Designing a nanobody against a Lactococcus Spx/MgsR family protein

The target is an Spx/MgsR family RNA polymerase-binding regulatory protein from Lactococcus: MIKVFVKPGSGSCRSAIKWFKKLDIPFQLIQLKDLSKEDLIHILSLTDQGVNQLITQNRGNSSAKGYQVRKHMDESASFDDLLELIRAHPETIKAPIITDEHKLLIGYNDEEIRTFIPRIKRDLQWQQFLH

The starting binder is a nanobody, numbered sequentially along its chain: EVQLVESGGGLVQTGGSLRLSCTASGSISSFLITGWYRQVPGTQYELVAGIDWGDDIKYEDSVKGRFTISRDNAKNTLYLQMNSLKPEDTGMYYCAGLSDDNPDPSWGQGTQVTVSS

Structure prediction before any mutation:
């Protein structure tokens, strides 16, 4: 099942949602403020660099709160505390986060997002081309 | 709208080789599928070869083993390498691309390939 994790005020999140809807690809839309423990475990299992891969590099309040999230990791605090910090400060997290059982895409990329096209739809694209 | 422009056609003897190129005015990687069609005068368009965004490739049976399609995203170019050419390969060759914005493929203007005996 494709899951798209989003935050308010993100143009990249809107672009990803529009893309999946335009291609009629089923997905579950999830707000980062409602992030589940199981979903965070799955997201992190697909990362190379853990939570650092998810944290924005922006200056200001987002950067300061991103520092608090990173500091939390360095102090080896509980996973549940990390989850609650992310839910409380979704602005510190790169979005959209797009997953299935095996793949992770962070941010909107109009070439890489195509890896989420199901085989049956890819076959239909060939039928449309071959006409 | 991305424009497609073919080049590399010409006159060649049986057994010869040609390489066709198709250049896109925008990004060729924006297409879901790109490929080559041909038309022998007085006949219908027929698929020659196609390649999709994930590098799945399809060939028409009569060209398998002789023709090779490839794509270079950095050069914004689709290629068709045509080896062991036969008089039956004579025709107008068209580049085509299917985007996610349009149910119908975009077409180039074509390049003539003539294979003499």
């Amino acid at each position: 099942m494709i899951k798209v994790f989003v935050k308010p005020g993100s143009g990249s999140c809107r672009s990803a949602i529009k893309w999946f809807k335009k291609l009629d690809i089923p997905f579950q839309l999830i707000q980062l403020k409602d992030l589940s423990k199981e979903d965070l475990i799955h997201i992190l299992s697909l990362t190379d660099q853990g939570v650092n891969q998810l944290i924005t590099q922006n200056r200001g309040n987002s950067s300061a709160k991103g520092y608090q999230v990173r500091k939390h990791m360095d102090e080896s605090a509980s996973f549940d505390d990390l989850l609650e910090l992310i839910r409380a400060h979704p602005e510190t997290i790169k979005a959209p986060i797009i997953t299935d059982e095996h793949k992770l895409l962070i941010g909107y990329n109009d070439e890489e997002i195509r890896t989420f096209i199901p085989r049956i739809k890819r076959d239909l694209q060939w039928q449309q081309f071959l006409h | 709208e991305v424009q497609l422009v073919e080049s590399g056609g010409g006159l060649v003897q049986t057994g010869g080789s040609l390489r066709l190129s198709c250049t896109a005015s925008g990004s060729i990687s924006s297409f879901l599928i790109t490929g080559w069609y041909r038309q022998v005068p007085g006949t219908q368009y027929e698929l020659v070869a196609g390649i999709d965004w994930g590098d799945d490739i399809k060939y028409e049976d009569s060209v398998k083993g002789r023709f090779t399609i490839s794509r270079d995203n950095a050069k914004n170019t689709l290629y068709l390498q045509m080896n062991s050419l036969k008089p039956e390969d004579t025709g107008m060759y068209y580049c085509a691309g299917l985007s996610d914005d349009n149910p119908d493929p975009s077409w180039g203007q074509g390049t003539q390939v003539t294979v003499s005996s």

Every structure and binding outcome here is computed, and none has been measured.

The first mutant makes the substitutions I33->P in CDR1 and K58->L in CDR2. The binder's I33 packs against the target's Q125, W126 and F129, and its K58 against W126. How does the mutant compare with the starting design? It is predicted to underperform it badly. No reliable pose emerges. Proline may distort CDR1, though the two substitutions cannot be judged separately.

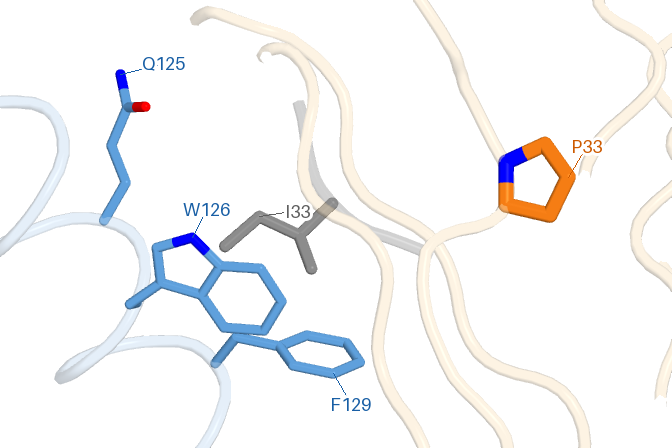
I33->P is overlaid on the earlier design's pose near Q125, W126 and F129, with the old side chain gray, the new one orange and target residues blue. The close-ups each come from a single predicted structure, whose polar contacts are dashed; the text follows the consensus of the predictions, so the two can differ.

In CDR3, G97 grazes the target's F129, while L98 rests against Q125, Q128 and F129. Are G97->E and L98->Y together a help, a hindrance or neither? A large hindrance, by prediction. The complex cannot be modelled with confidence. Two larger side chains, one charged, may overcrowd the surroundings of F129.

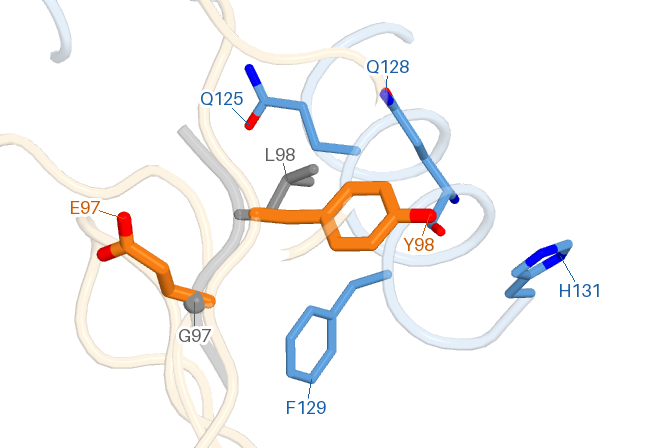
G97->E and L98->Y are overlaid on the earlier pose near the target's Q125, Q128, F129 and H131.

S30 in CDR1 makes a backbone hydrogen bond with the target's R114. W53 in CDR2 packs against R114, T115, I117 and R122 and hydrogen-bonds to Q125. Would S30->E with W53->Y be expected to raise or lower binding? Lower it, the prediction suggests. The pose is uncertain. Tyrosine may cover less of this patch than tryptophan, but the glutamate could also be responsible.

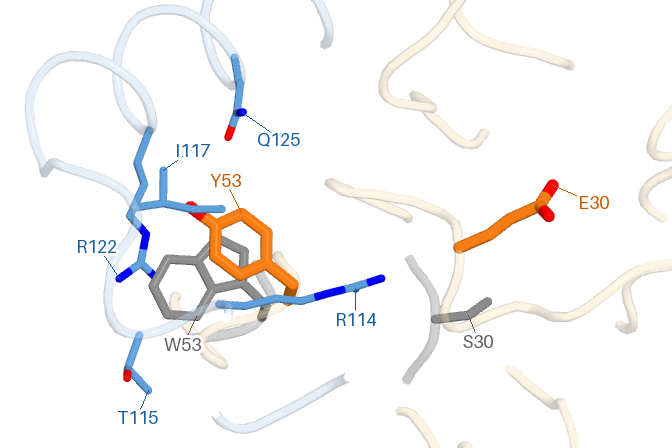
S30->E and W53->Y are shown with the target's R114, T115, I117, R122 and Q125.

The backbone of G54 in CDR2 hydrogen-bonds to the target's R122, and P105 in CDR3 lies against F129. How does a mutant with G54->D and P105->L compare with the running best, still the starting design? It probably matches it. D54 packs on R122 and forms a salt bridge with it, and L105 keeps the F129 contact. However, the binder's D56 loses its bridge to R122 and W53 its bond to Q125, so gains and losses may cancel.

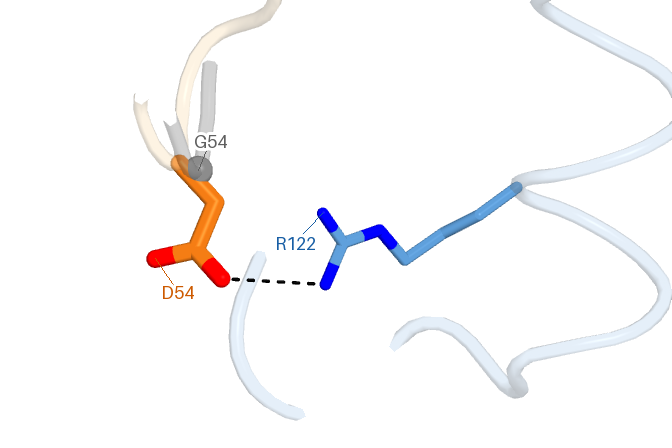
G54->D is shown beside the target's R122.

The next mutant pairs G54->D with D56->E, also in CDR2, where the aspartate forms salt bridges with the target's R119 and R122. Does this pair help or hinder? It is predicted to help, and becomes the running best. D54 bridges to R122, while E56 keeps both bridges and adds packing and a hydrogen bond with W126. The framework's L47 gains contact with F129, though W53 loses its Q125 bond. Glutamate's extra reach plausibly lets both acids share R122, but neither substitution is tested alone.

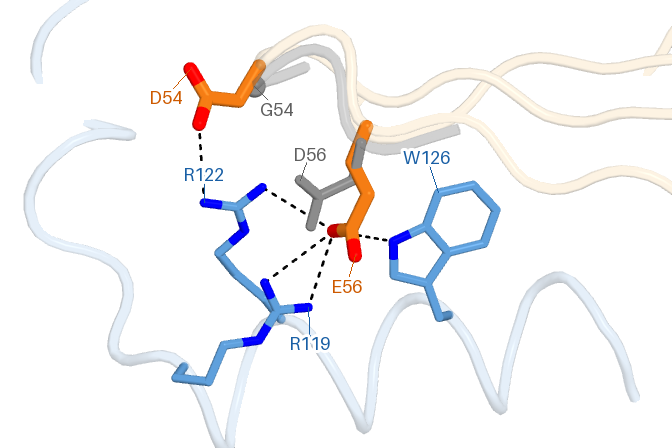
G54->D and D56->E are shown with the target's R119, R122 and W126.

Would S30->V, at the serine whose backbone bonds to the target's R114, be expected to raise or lower binding? Neither; predicted binding is about unchanged, and the running best stays. Valine only brushes R114, which suggests that this hydrogen bond is dispensable.

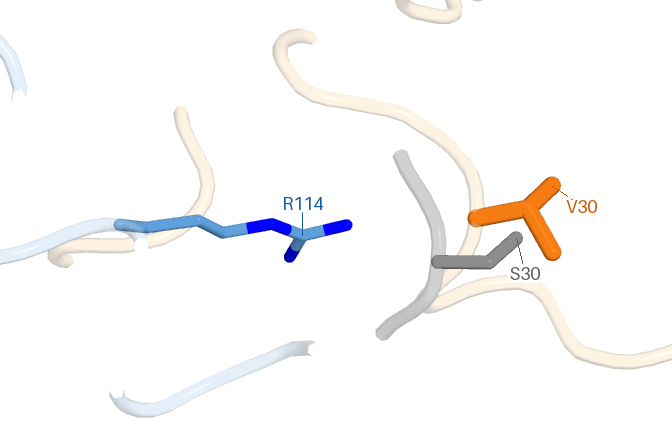
S30->V is shown near the target's R114.

How does I33->Y fare, replacing the isoleucine that sits against the target's Q125, W126 and F129? It is predicted to fall far short of the running best. Tyrosine keeps those neighbors and reaches R122, but the binder's L32 loses Q125 and L47 loses F129. Its D100 trades a bridge with K22 for one with R114 and packs on W19. The ring may be too bulky, shifting the surrounding fit.

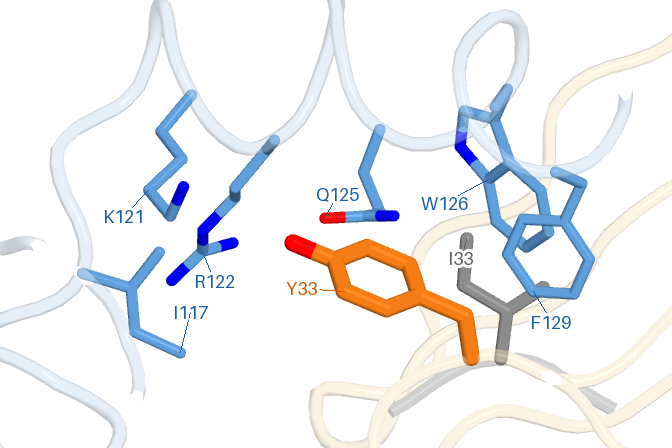
I33->Y is shown among the target's I117, K121, R122, Q125, W126 and F129.

T34 in CDR1 has only marginal contact with the target's F129, and K58 packs on W126. What is the verdict on T34->V with K58->R? Neither help nor hindrance is predicted, so the pair is not kept. V34 remains marginal. R58 still packs on W126 and bridges to D123, but comes close to the like-charged R119. The binder's E56 also loses its W126 hydrogen bond and L32 its Q125 contact, perhaps offsetting the new bridge.

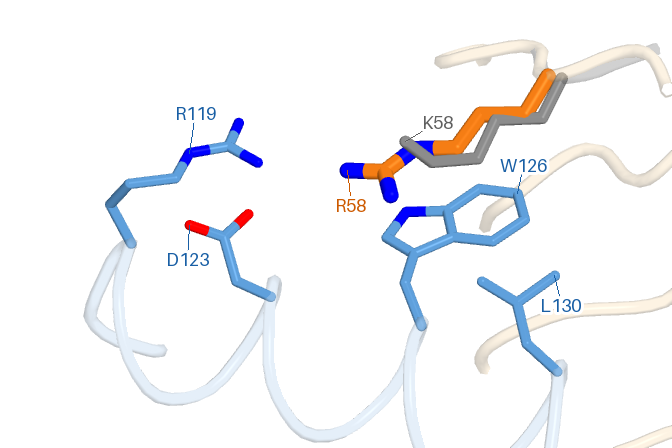
K58->R is shown with the target's R119, D123, W126 and L130.

W53 now packs against the target's R114, T115, I117 and R122, while D101 in CDR3 just reaches K22. Which way would W53->L with D101->E move predicted binding? Sharply down. No dependable pose is found. Losing the broad tryptophan ring is a plausible cause, although D101->E may contribute.

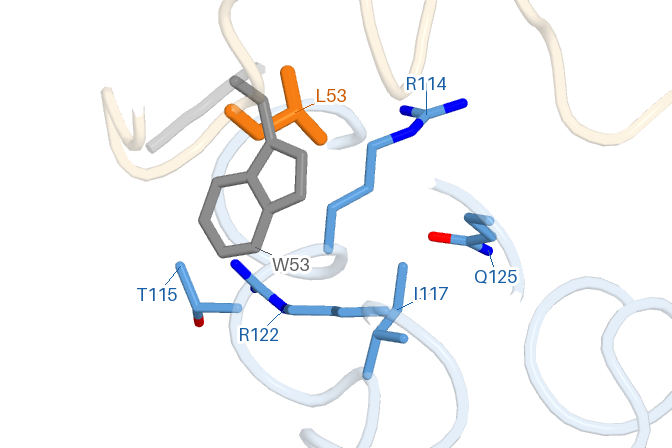
W53->L is shown with the target's R114, T115, I117, R122 and Q125.

Another mutant combines S30->Y, at the backbone bond to the target's R114, with K58->R, at the contact with W126. How does it compare with the running best? It probably outperforms it, and both substitutions carry forward. Y30 keeps the backbone bond. R58 packs on W126 near R119, this time without a D123 bridge, and E56 loses its W126 hydrogen bond. These contacts do not explain the gain, and neither substitution can take sole credit.

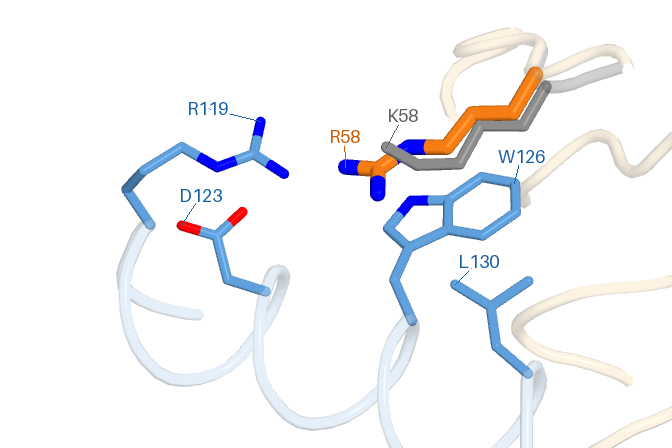
K58->R is shown among the target's R119, D123, W126 and L130.

The binder's D54 packs against the target's R122 and pairs with its charge. Is D54->Y a help or a hindrance? A major hindrance, the prediction says. Tyrosine still packs there but cannot form the salt bridge, and the binder's D52 loses its own bridge to R122. W53 regains its Q125 bond. Since glycine is workable here, the cost likely reflects added bulk as well as lost charge.

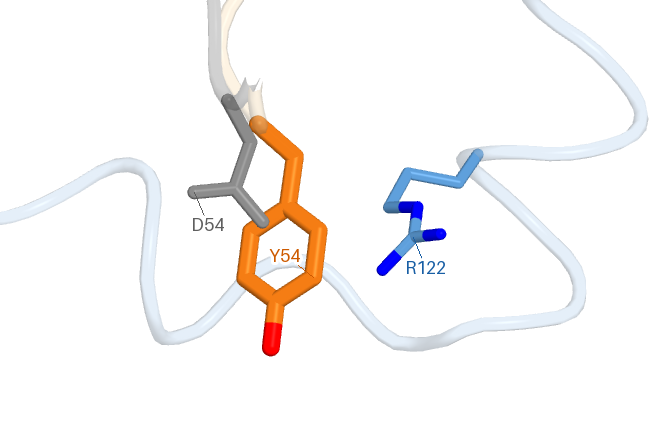
D54->Y is shown beside the target's R122.

F31 in CDR1 makes only glancing contact with the target's R114. Would F31->Y be expected to raise or lower binding? It is predicted to leave binding about unchanged, and phenylalanine stays. Tyrosine is just as peripheral, its hydroxyl apparently finding no partner on the target.

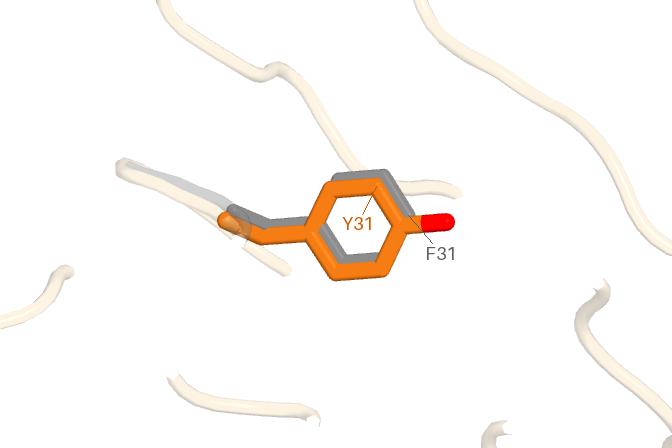
F31->Y is shown, with no target residue close enough to draw.

In the running best, W53 lies against the target's R114, T115 and R122. How does W53->F measure up? It probably underperforms. Phenylalanine keeps R114 and R122 but exchanges T115 for I117. Tryptophan's larger ring may stack better against the arginines, which would also fit the mutants carrying tyrosine or leucine here.

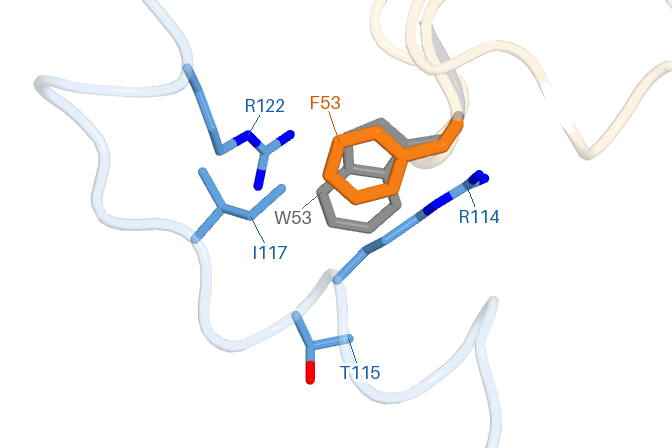
W53->F is shown with the target's R114, T115, I117 and R122.

D100 in CDR3 hydrogen-bonds to the target's W19, packs on K22 and L23, and forms a salt bridge with K22. Does D100->E help, hinder or do neither? It is predicted to help, giving a new running best. Glutamate keeps the W19 bond and L23 packing but bridges to R114 instead of K22. Its extra carbon probably lets it span these partners more comfortably.

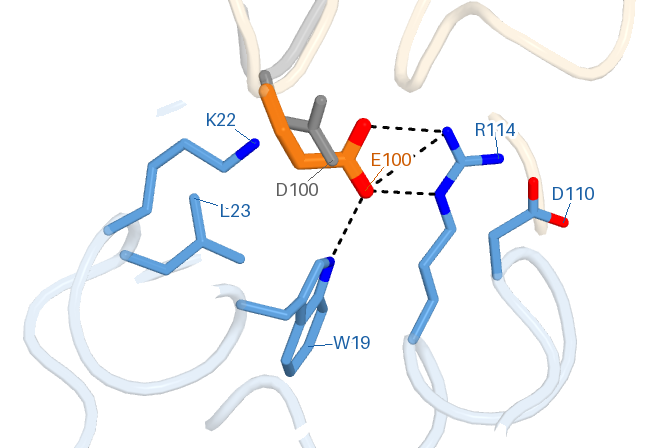
D100->E is shown with the target's W19, K22, L23, D110 and R114.

A96 in CDR3 packs on the target's F129. Would A96->P push predicted binding up or down? Neither, most likely, so alanine remains. Proline keeps the contact and the framework's Y37 gains a hydrogen bond to the backbone of L130, while the binder's L32 and L98 both lose Q125. The exchange seems roughly even.

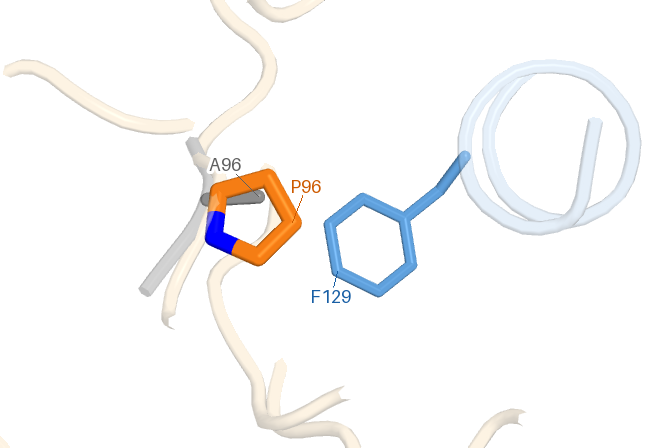
A96->P is shown against the target's F129.

D52 in CDR2 forms a salt bridge with the target's R122, and both hydrogen-bonds to and packs on W126. How does D52->F compare with the running best? It is expected to underperform. Phenylalanine packs on both residues but makes neither polar bond. The binder's L47 gains W126 and R58 bridges to D123, while L32, D54 and E56 each lose some packing. Greasy contact seems a poor replacement for a well-placed carboxylate.

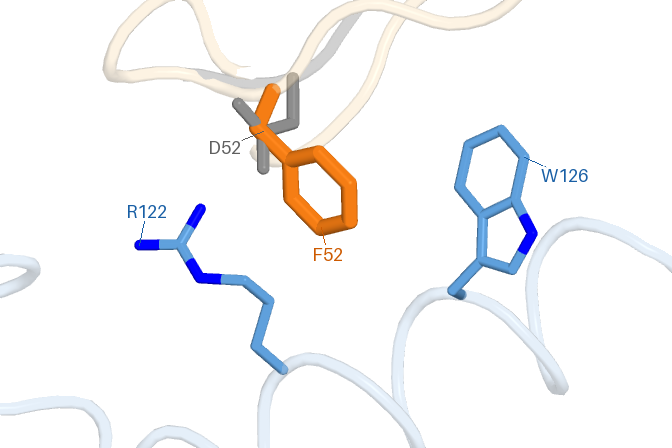
D52->F is shown with the target's R122 and W126.

Is F31->T, at the ring that only skims the target's R114, a help or a hindrance? A severe hindrance is predicted. Threonine also skims R114, but the binder's S29 loses packing on E111 and L32 on R114, even as Y30 reaches D110 and E100 bridges to K22. Since tyrosine is tolerated, an aromatic ring here may support the shape of CDR1.

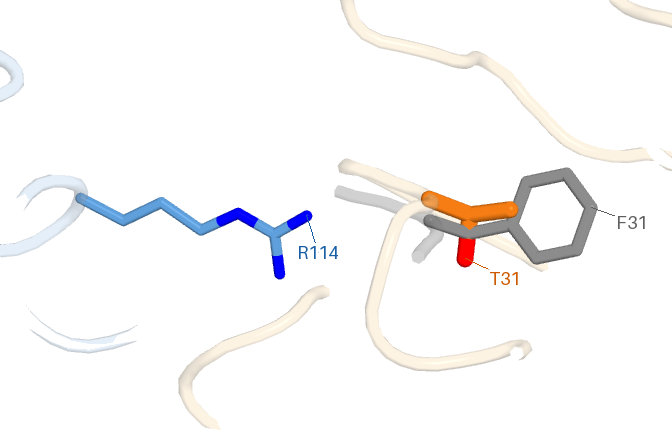
F31->T is shown near the target's R114.

The binder's L32 in CDR1 packs against the target's R114 and Q125, and the nearby G35 lightly touches F129. Would L32->G with G35->L be expected to raise or lower binding? Lower it greatly, by prediction. No trustworthy pose results. One substitution removes a packing side chain and the other adds bulk where room may be scarce, so either could be the cause.

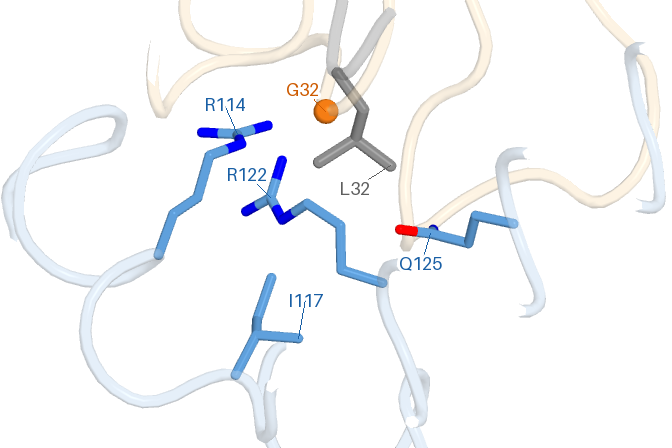
L32->G is shown with the target's R114, I117, R122 and Q125.

The best design overall carries S30->Y, G54->D, D56->E, K58->R and D100->E, and is predicted to bind far better than the start, with a confidently modelled interface: EVQLVESGGGLVQTGGSLRLSCTASGSISYFLITGWYRQVPGTQYELVAGIDWDDEIRYEDSVKGRFTISRDNAKNTLYLQMNSLKPEDTGMYYCAGLSEDNPDPSWGQGTQVTVSS

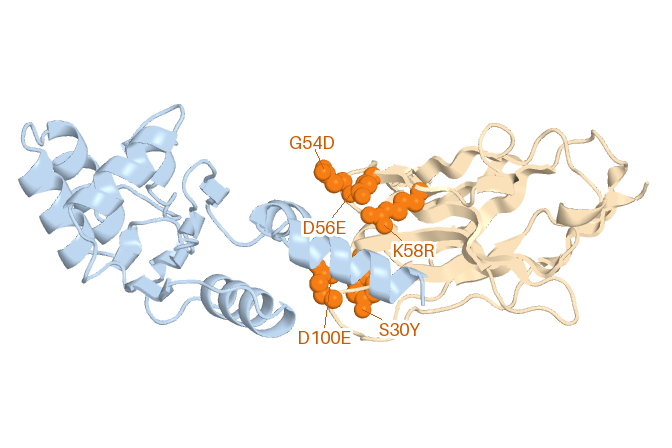
The final complex has the target in pale blue, the binder in pale orange and the changed side chains as orange spheres.

The predictions favor a binder that meets this target's arginines with acids. Aspartates at binder positions 52 and 54 and glutamate at 56 gather around the target's R122, with E56 also reaching R119. Glutamate at 100 links R114 and W19, while D101 pairs with K22. Between R114 and R122, tryptophan at binder position 53 is preferred to every smaller residue tried.

The target's helical stretch of Q125, W126, Q128, F129 and L130 calls for snug, largely nonpolar packing, supplied by the binder's L32, I33, Y37, L47, A96, L98 and P105. In CDR1, the predictions favor an aromatic ring at 31 despite its slight contact, while position 30 is more permissive, with Y30 favored in the company of R58. They argue against aromatic replacements at 33, 52 and 54, against shrinking W53 or F31, and against the paired changes tried at 33 and 58, 32 and 35, or 97 and 98.